Side-chain swaps in a nanobody against the ribonuclease P protein component

The surface this nanobody covers on the Prevotellaceae ribonuclease P protein component is a stretch of helix, several neighboring strands and the loops around them. It mixes exposed hydrophobic side chains with serines and basic residues.

Target: MEKPFGFPKIEHLCLRTDVEALFASGSRASSVYPLRAVYRLVDHDGKEPKVKVLISVSKRCFKHAVDRNRAKRQLREAYRHHKDILREALPENTALHIGFLWLSNKPVTSAVVEERLVKLMQNVGDKLLKEQENKNNE

Starting nanobody: QLQLVESGGGLVQAGGSLRLSCTASGSADFMGWFRQGPGKEREFVAVINVNDGTEYYVDSVKGRFTISRDNAKNTLYLQMNSLKSEDTAVYYCAAIDFGTSPGPYWGKGTRVTVSS

Folding the sequences together gives this model.
């Protein structure tokens, strides 16, 4: 089994068209303090990863770049170990574009970041599965 | 509520330059410019990630337009050089602030007319 916990560049939400889509209506949000997710579903053609991720830590949260980079690293490390949570919640032919946002102006331990990110992804995944159920029953 | 006010639009001859400004009432995570030409849908022009400075451009403006930001003044700029008639449009400032409301927030627009 190749690199089940990788986070390769192709899974990063960094293309111009990915950023353009953030300005479209229909984005959804969920929060587990100190984290927030903003996400949207897109059609999946089988060539791109099912989940593409943007990680954002605002200058409002940390003035210094070293603190922002530490928070980004914490989120990337937590995400790459748990990325199946979202992938397994997606319907066939559906992909997810999701941004994870840091909300706190205080440092948080890696263990807490991981715990909160997992809960956040589970909450998003539950919403996705519930919406799939509602569509199937309509 | 994040408010966005554009300025700097006008009439310019092809090959000329204009600089658009957008003053924001607060902070954002992404800020940018979209435009709507006569009879066309609004299209992406350029966006900057406020937090890391990454710039994104539609291909038709790469090398001619430059997005930039003055963080102290919460002001976004679009420097438009080598203007062409197809650049004629109403230019809208746009922003996303994920910390409060996902948005997007839009300005009222500033008109740019490029004559040949």
């Amino acid at each position: 089994m190749e690199k089940p916990f990788g986070f390769p560049k192709i899974e990063h939400l960094c293309l111009r068209t990915d950023v353009e889509a953030l300005f479209a209506s229909g984005s959804r949000a969920s929060s587990v303090y100190p984290l927030r997710a903003v996400y949207r579903l897109v059609d999946h053609d089988g060539k791109e990863p099912k989940v593409k991720v943007l990680i954002s830590v605002s200058k409002r949260c940390f003035k210094h770049a070293v603190d922002r980079n530490r928070a980004k690293r914490q989120l990337r490390e937590a995400y790459r170990h748990h990325k199946d949570i979202l992938r397994e919640a997606l319907p066939e032919n559906t992909a997810l574009h999701i941004g994870f946002l840091w909300l706190s102006n205080k440092p948080v331990t890696s263990a807490v970041v991981e715990e909160r990110l997992v809960k956040l992804m589970q909450n998003v995944g539950d919403k996705l599965l519930k919406e799939q159920e509602n569509k199937n029953n309509e | 509520q994040l408010q966005l006010v554009e300025s700097g639009g006008g009439l310019v001859q092809a090959g000329g330059s204009l600089r658009l400004s957008c003053t924001a009432s607060g902070s954002a995570d992404f800020m940018g410019w979209f435009r709507q030409g006569p009879g066309k849908e609004r299209e992406f022009v350029a966006v900057i990630n406020v937090n890391d400075g990454t710039e994104y451009y539609v291909d038709s403006v790469k090398g001619r337009f430059t997005i930039s930001r003055d963080n102290a003044k919460n002001t976004l700029y679009l420097q438009m050089n080598s203007l062409k008639s197809e650049d004629t449009a109403v230019y809208y400032c746009a922003a996303i602030d994920f910390g409060t409301s996902p948005g997007p927030y839009w300005g009222k627009g500033t008109r740019v007319t490029v004559s040949s």

Numbering runs sequentially along each chain, with no antibody scheme. The target's helix supplies R16, V19, E20, L22 and F23, its strands R36, V38, L54, S56 and L101, and its loops L15 and R60. All structures and binding changes here come from a computer model, and none has been measured. Each mutant is built on the current lead, initially the starting sequence.

1. The first swap is F98W. Binder F98 rests on target V38 and L101, with a backbone hydrogen bond to R36. The predicted interface is far better than that of the starting design. Tryptophan keeps the bond and V38, and trades L101 for target L22, L54, S56 and G99. Elsewhere, binder P102 settles against target S27 and R28, while binder D29 loses its salt bridge to R60. The larger ring probably helps by spanning helix and strands. This becomes the current lead.

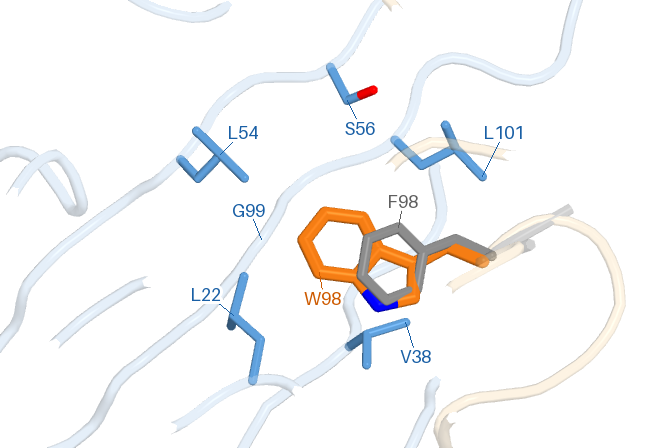
F98W, with the old side chain gray, the new one orange, and target L22, V38, L54, S56, G99 and L101 blue. These views use one predicted model apiece and draw its polar contacts as dashes; the description keeps to bonds found in a majority of the models.

2. A95F changes an alanine that only grazes target F23. There is reason to expect that it makes binding weaker. The phenylalanine also just grazes F23, so the contacts don't explain the loss.

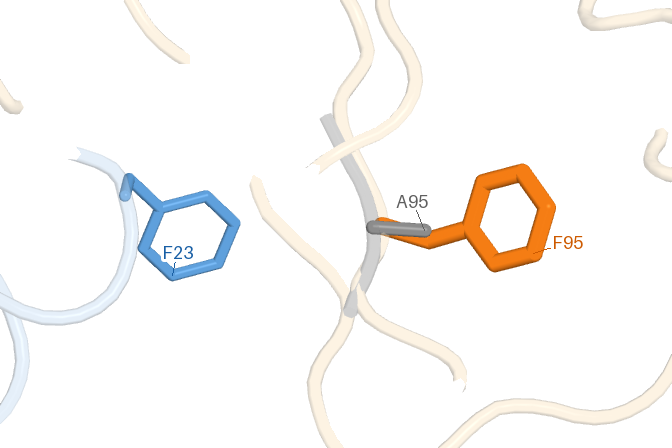
A95F beside target F23.

3. W98V replaces the ring lying across target L22, V38, L54, S56 and G99. This mutant's predicted grip is far looser than before. The model cannot place the binder reliably, so there are no new contacts to read. Valine is hydrophobic, but presumably too short to cover what either aromatic ring does.

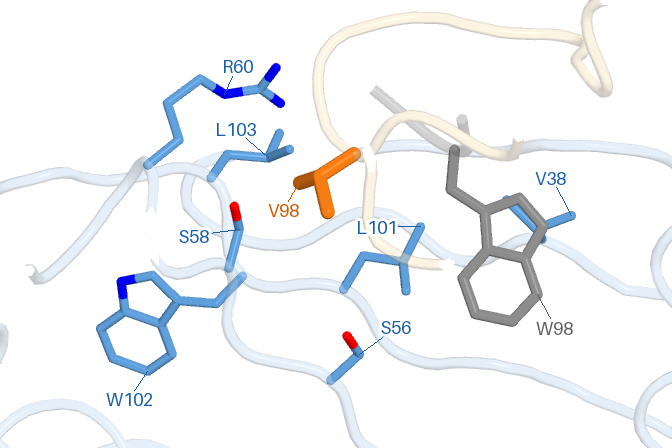
W98V with target residues including V38, S56, R60 and L101.

4. N51R and W98K come together. Binder N51 hydrogen-bonds to target S56, and W98 covers the patch around target V38 and L54. With this pair, the modelled association seems to deteriorate sharply, and no dependable binding geometry emerges. Lysine plausibly suits that greasy patch poorly, and two added positive charges may be unwelcome near the target's arginines, but the blame can't be divided.

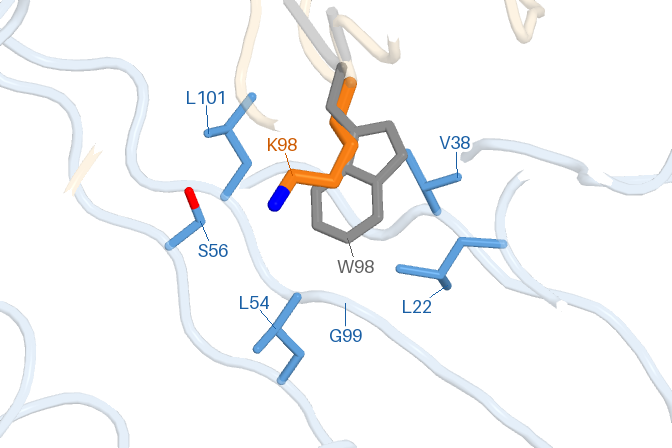
W98K laid onto the earlier design's pose, with target L22, V38, L54, S56, G99 and L101.

5. Next are I96L and G103N. Binder I96 sits against target L22 and F23, while G103 has no lasting contact. The prediction: a better binder. Leucine keeps both helix contacts, and asparagine leans on target S27 while hydrogen-bonding to the backbone of target G26 and S27. Binder P102 adds target V38, and W98 lets go of S56. The new bonds are an attractive explanation, since an amide pairs well with exposed backbone, though neither swap is tested alone. Both join F98W in the current lead.

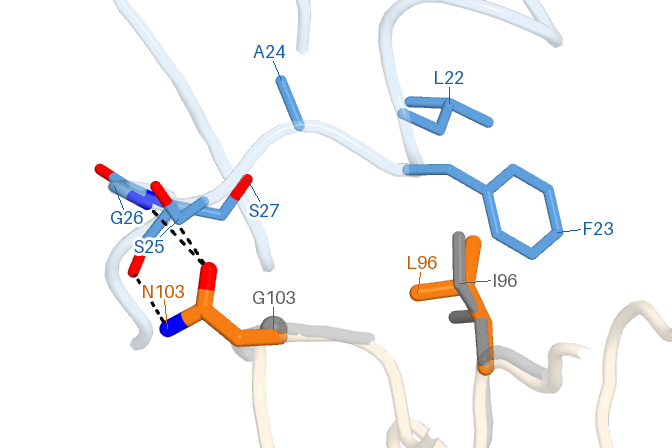
I96L and G103N along target residues L22 through S27.

6. A94P is paired with P102G. Binder A94 touches target F23, and P102 lies on target S27, R28, A29 and V38. My read of the prediction: probably a loss in affinity. P94 still meets F23, but G102 offers only a backbone hydrogen bond to target S27, and binder G99 loses its bond to R36. Glycine may cost packing and loop stiffness, or proline may strain the backbone at 94.

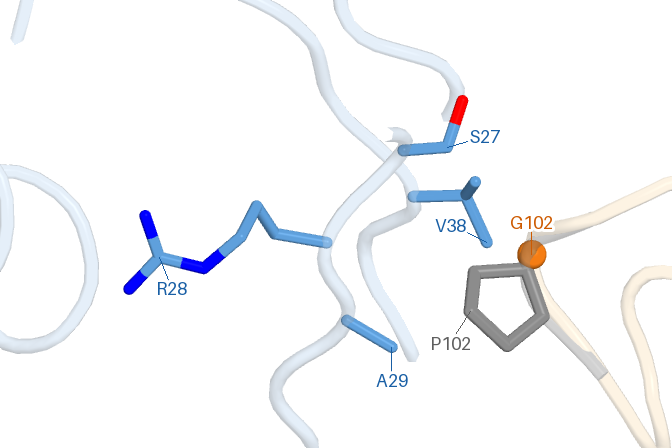
P102G with target S27, R28, A29 and V38.

7. Y56R changes a tyrosine that covers target L15, R16 and V19. The computed interface is likely worse than that of the current lead. Arginine keeps L15 and R16 and bonds to the R16 backbone, but leaves V19. Nearby contacts shuffle, with binder F30 moving from target V19 to L15. A flat ring probably suits this spot better than a flexible positive side chain next to another arginine.

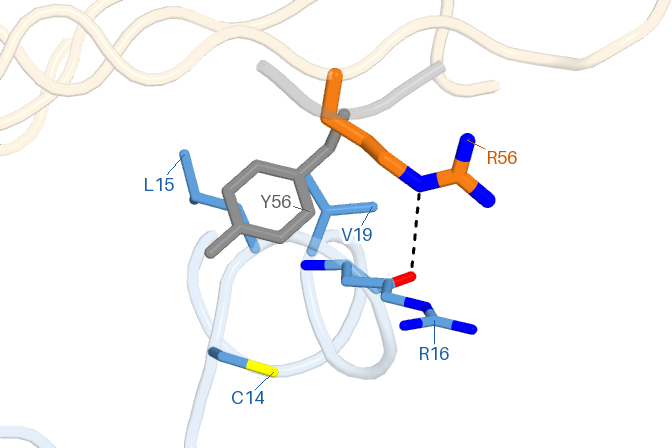
Y56R with target C14, L15, R16 and V19.

8. L96V shortens the side chain resting on target L22 and F23. The model gives reason to expect weaker binding. Valine touches the same pair, and binder S27 loses a hydrogen bond to target R60. My guess is that the shorter side chain fills the space less snugly.

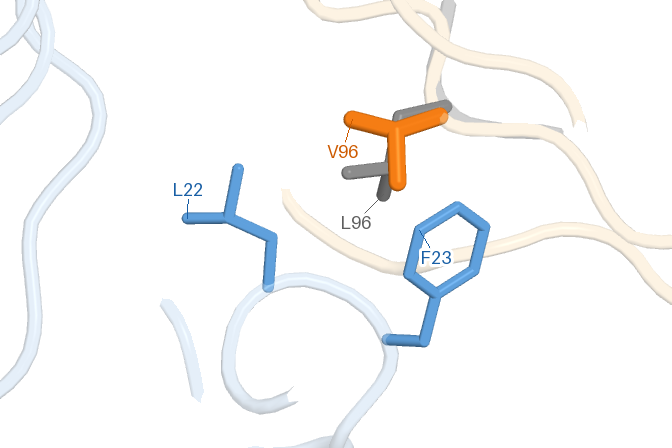
L96V beside target L22 and F23.

9. V47I enlarges a valine that contacts target V19 and F23. The predicted grip is about as tight as before. Isoleucine meets the same residues, while binder Y56 slips off target L15. The extra carbon appears to be tolerated without adding anything, and the current lead keeps valine.

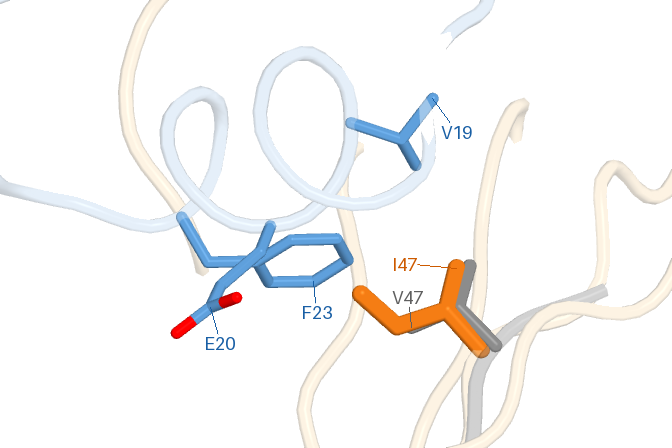
V47I with target V19, E20 and F23.

10. G99A comes with P102A. The backbone of binder G99 bonds to target R36, and P102 covers target S27, R28, A29 and V38. With both alanines, the modelled association seems to hold. A99 merely brushes target R36, R60 and L101, and A102 retains target S27 and R28. The lost contacts may be worth little, or the swaps may offset each other. Neither is carried forward.

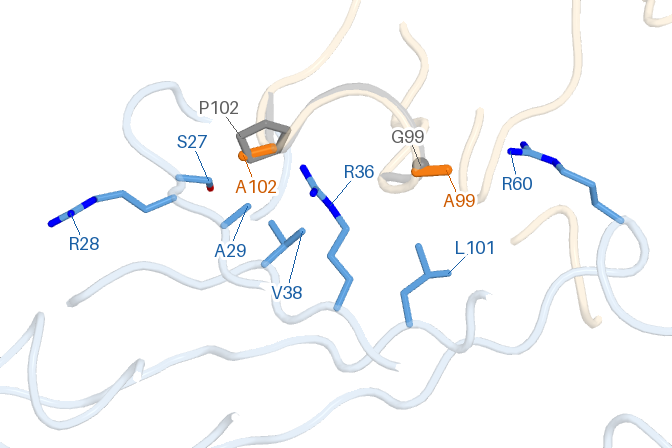
G99A and P102A with target S27, R28, A29, R36, V38, R60 and L101.

11. Y56L and P102T replace the tyrosine on target L15, R16 and V19 and the proline on target S27, R28, A29 and V38. The computed verdict: a much worse binder. Leucine misses L15, and threonine misses V38 while gaining a bond to the target S27 backbone. Binder N103 loses its own bond there, binder G99 its bond to R36, and binder S27 its packing against R60. Disturbing two separate patches may explain the size of the drop, but neither swap is isolated.

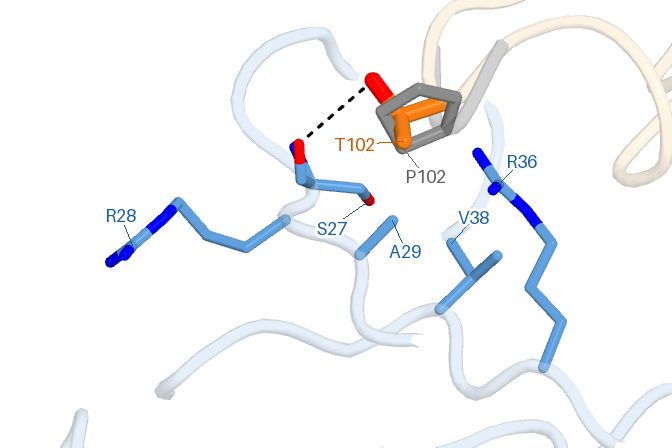
P102T with target S27, R28, A29, R36 and V38.

12. D52H is combined with L96D. Binder D52 has no consistent partner, whereas L96 lies against target L22 and F23. Here's my read on the model: probably a large loss in affinity. The nanobody docks differently, with H52 on target A111, and D96 touching target F5, forming a salt bridge with R80 and hydrogen-bonding to H81. Burying a charge against leucine and phenylalanine is costly, so I suspect these contacts reflect displacement from the original site, although D52H may contribute.

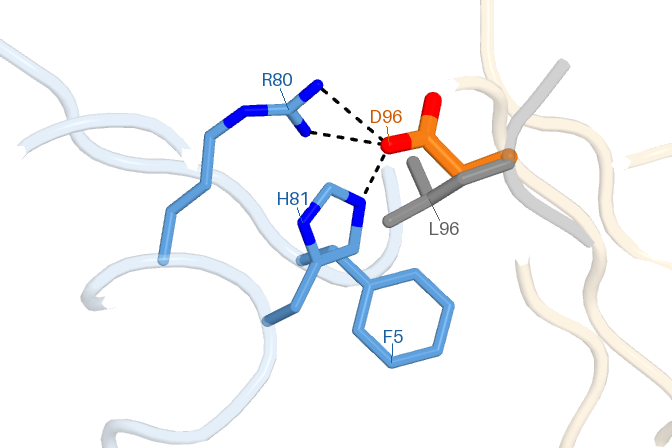
L96D, with the old binder laid onto the new pose, near target F5, R80 and H81.

13. Y56F removes the hydroxyl from the ring on target L15, R16 and V19. The predicted interface is likely on a par with that of the current lead. Phenylalanine preserves those contacts, which suggests the ring does the work. Tyrosine stays.

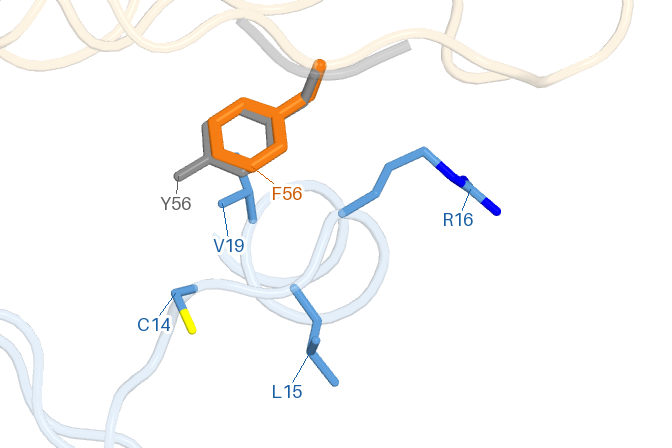
Y56F with target C14, L15, R16 and V19.

14. A94M lengthens a small side chain touching target F23. There is reason to expect much weaker binding. Methionine still meets F23, binder F44 and Y56 now reach it too, and N51 gains a bond to the target K59 backbone. However, binder F30 loses target V19 and L22, and D29 loses its bond to target S56. The added bulk probably changes how the helix seats against the nanobody.

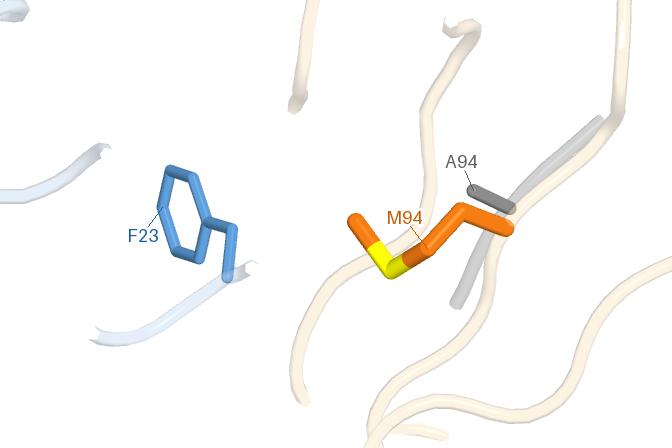
A94M beside target F23.

15. L96V is paired with G99R. Binder L96 contacts target L22 and F23, and binder G99 bonds to R36 through its backbone. This mutant's modelled grip is looser than the current lead's. Those contacts survive, and arginine adds packing on target R60, L101 and L103, plus bonds to the backbone of target W102 and L103. It also puts its positive charge close to R60, which again loses its bond to binder S27. Repulsion may offset the new contacts, but L96V is already unfavorable alone, so the arginine's own effect is unclear.

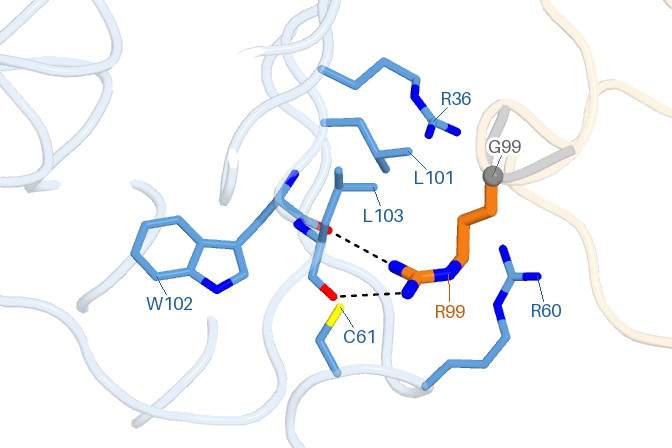
G99R with target R36, R60, C61, L101, W102 and L103.

The best design overall is mutant 5, carrying I96L, F98W and G103N. It is predicted to bind far better than the start, and its interface is modelled with confidence.

Final sequence: QLQLVESGGGLVQAGGSLRLSCTASGSADFMGWFRQGPGKEREFVAVINVNDGTEYYVDSVKGRFTISRDNAKNTLYLQMNSLKSEDTAVYYCAALDWGTSPNPYWGKGTRVTVSS

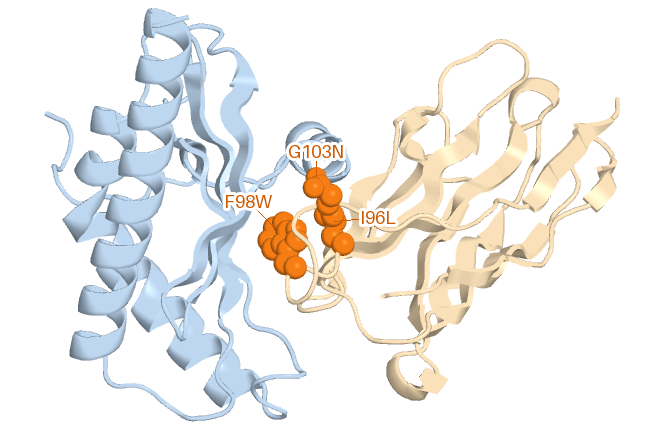
The final complex, with the target pale blue, the binder pale orange, and the I96L, F98W and G103N side chains as orange spheres.

The predictions favor a close hydrophobic fit around target V19, L22 and F23, extending onto V38 and L54. On the binder, that means a large aromatic at 98, with tryptophan the best tried, leucine over valine at 96, and a ring at 56, either tyrosine or phenylalanine. Position 47 accepts valine or isoleucine, while 94 and 95 do best as alanine. Binder F30, F34 and P104 also surround target F23, though they are never varied.

Around that core, the favored design has binder N103 bonding to the backbone of target G26 and S27, N51 bonding to target S56, and D29 and D97 pairing with target R60. Proline is a sound choice at binder 102, with alanine tolerated alongside G99A. The predictions argue against bulk at 94 or 95, smaller side chains at 96 or 98, and charge at 56. Charge at 96 or 98 also looks unfavorable, though that evidence comes only from paired swaps.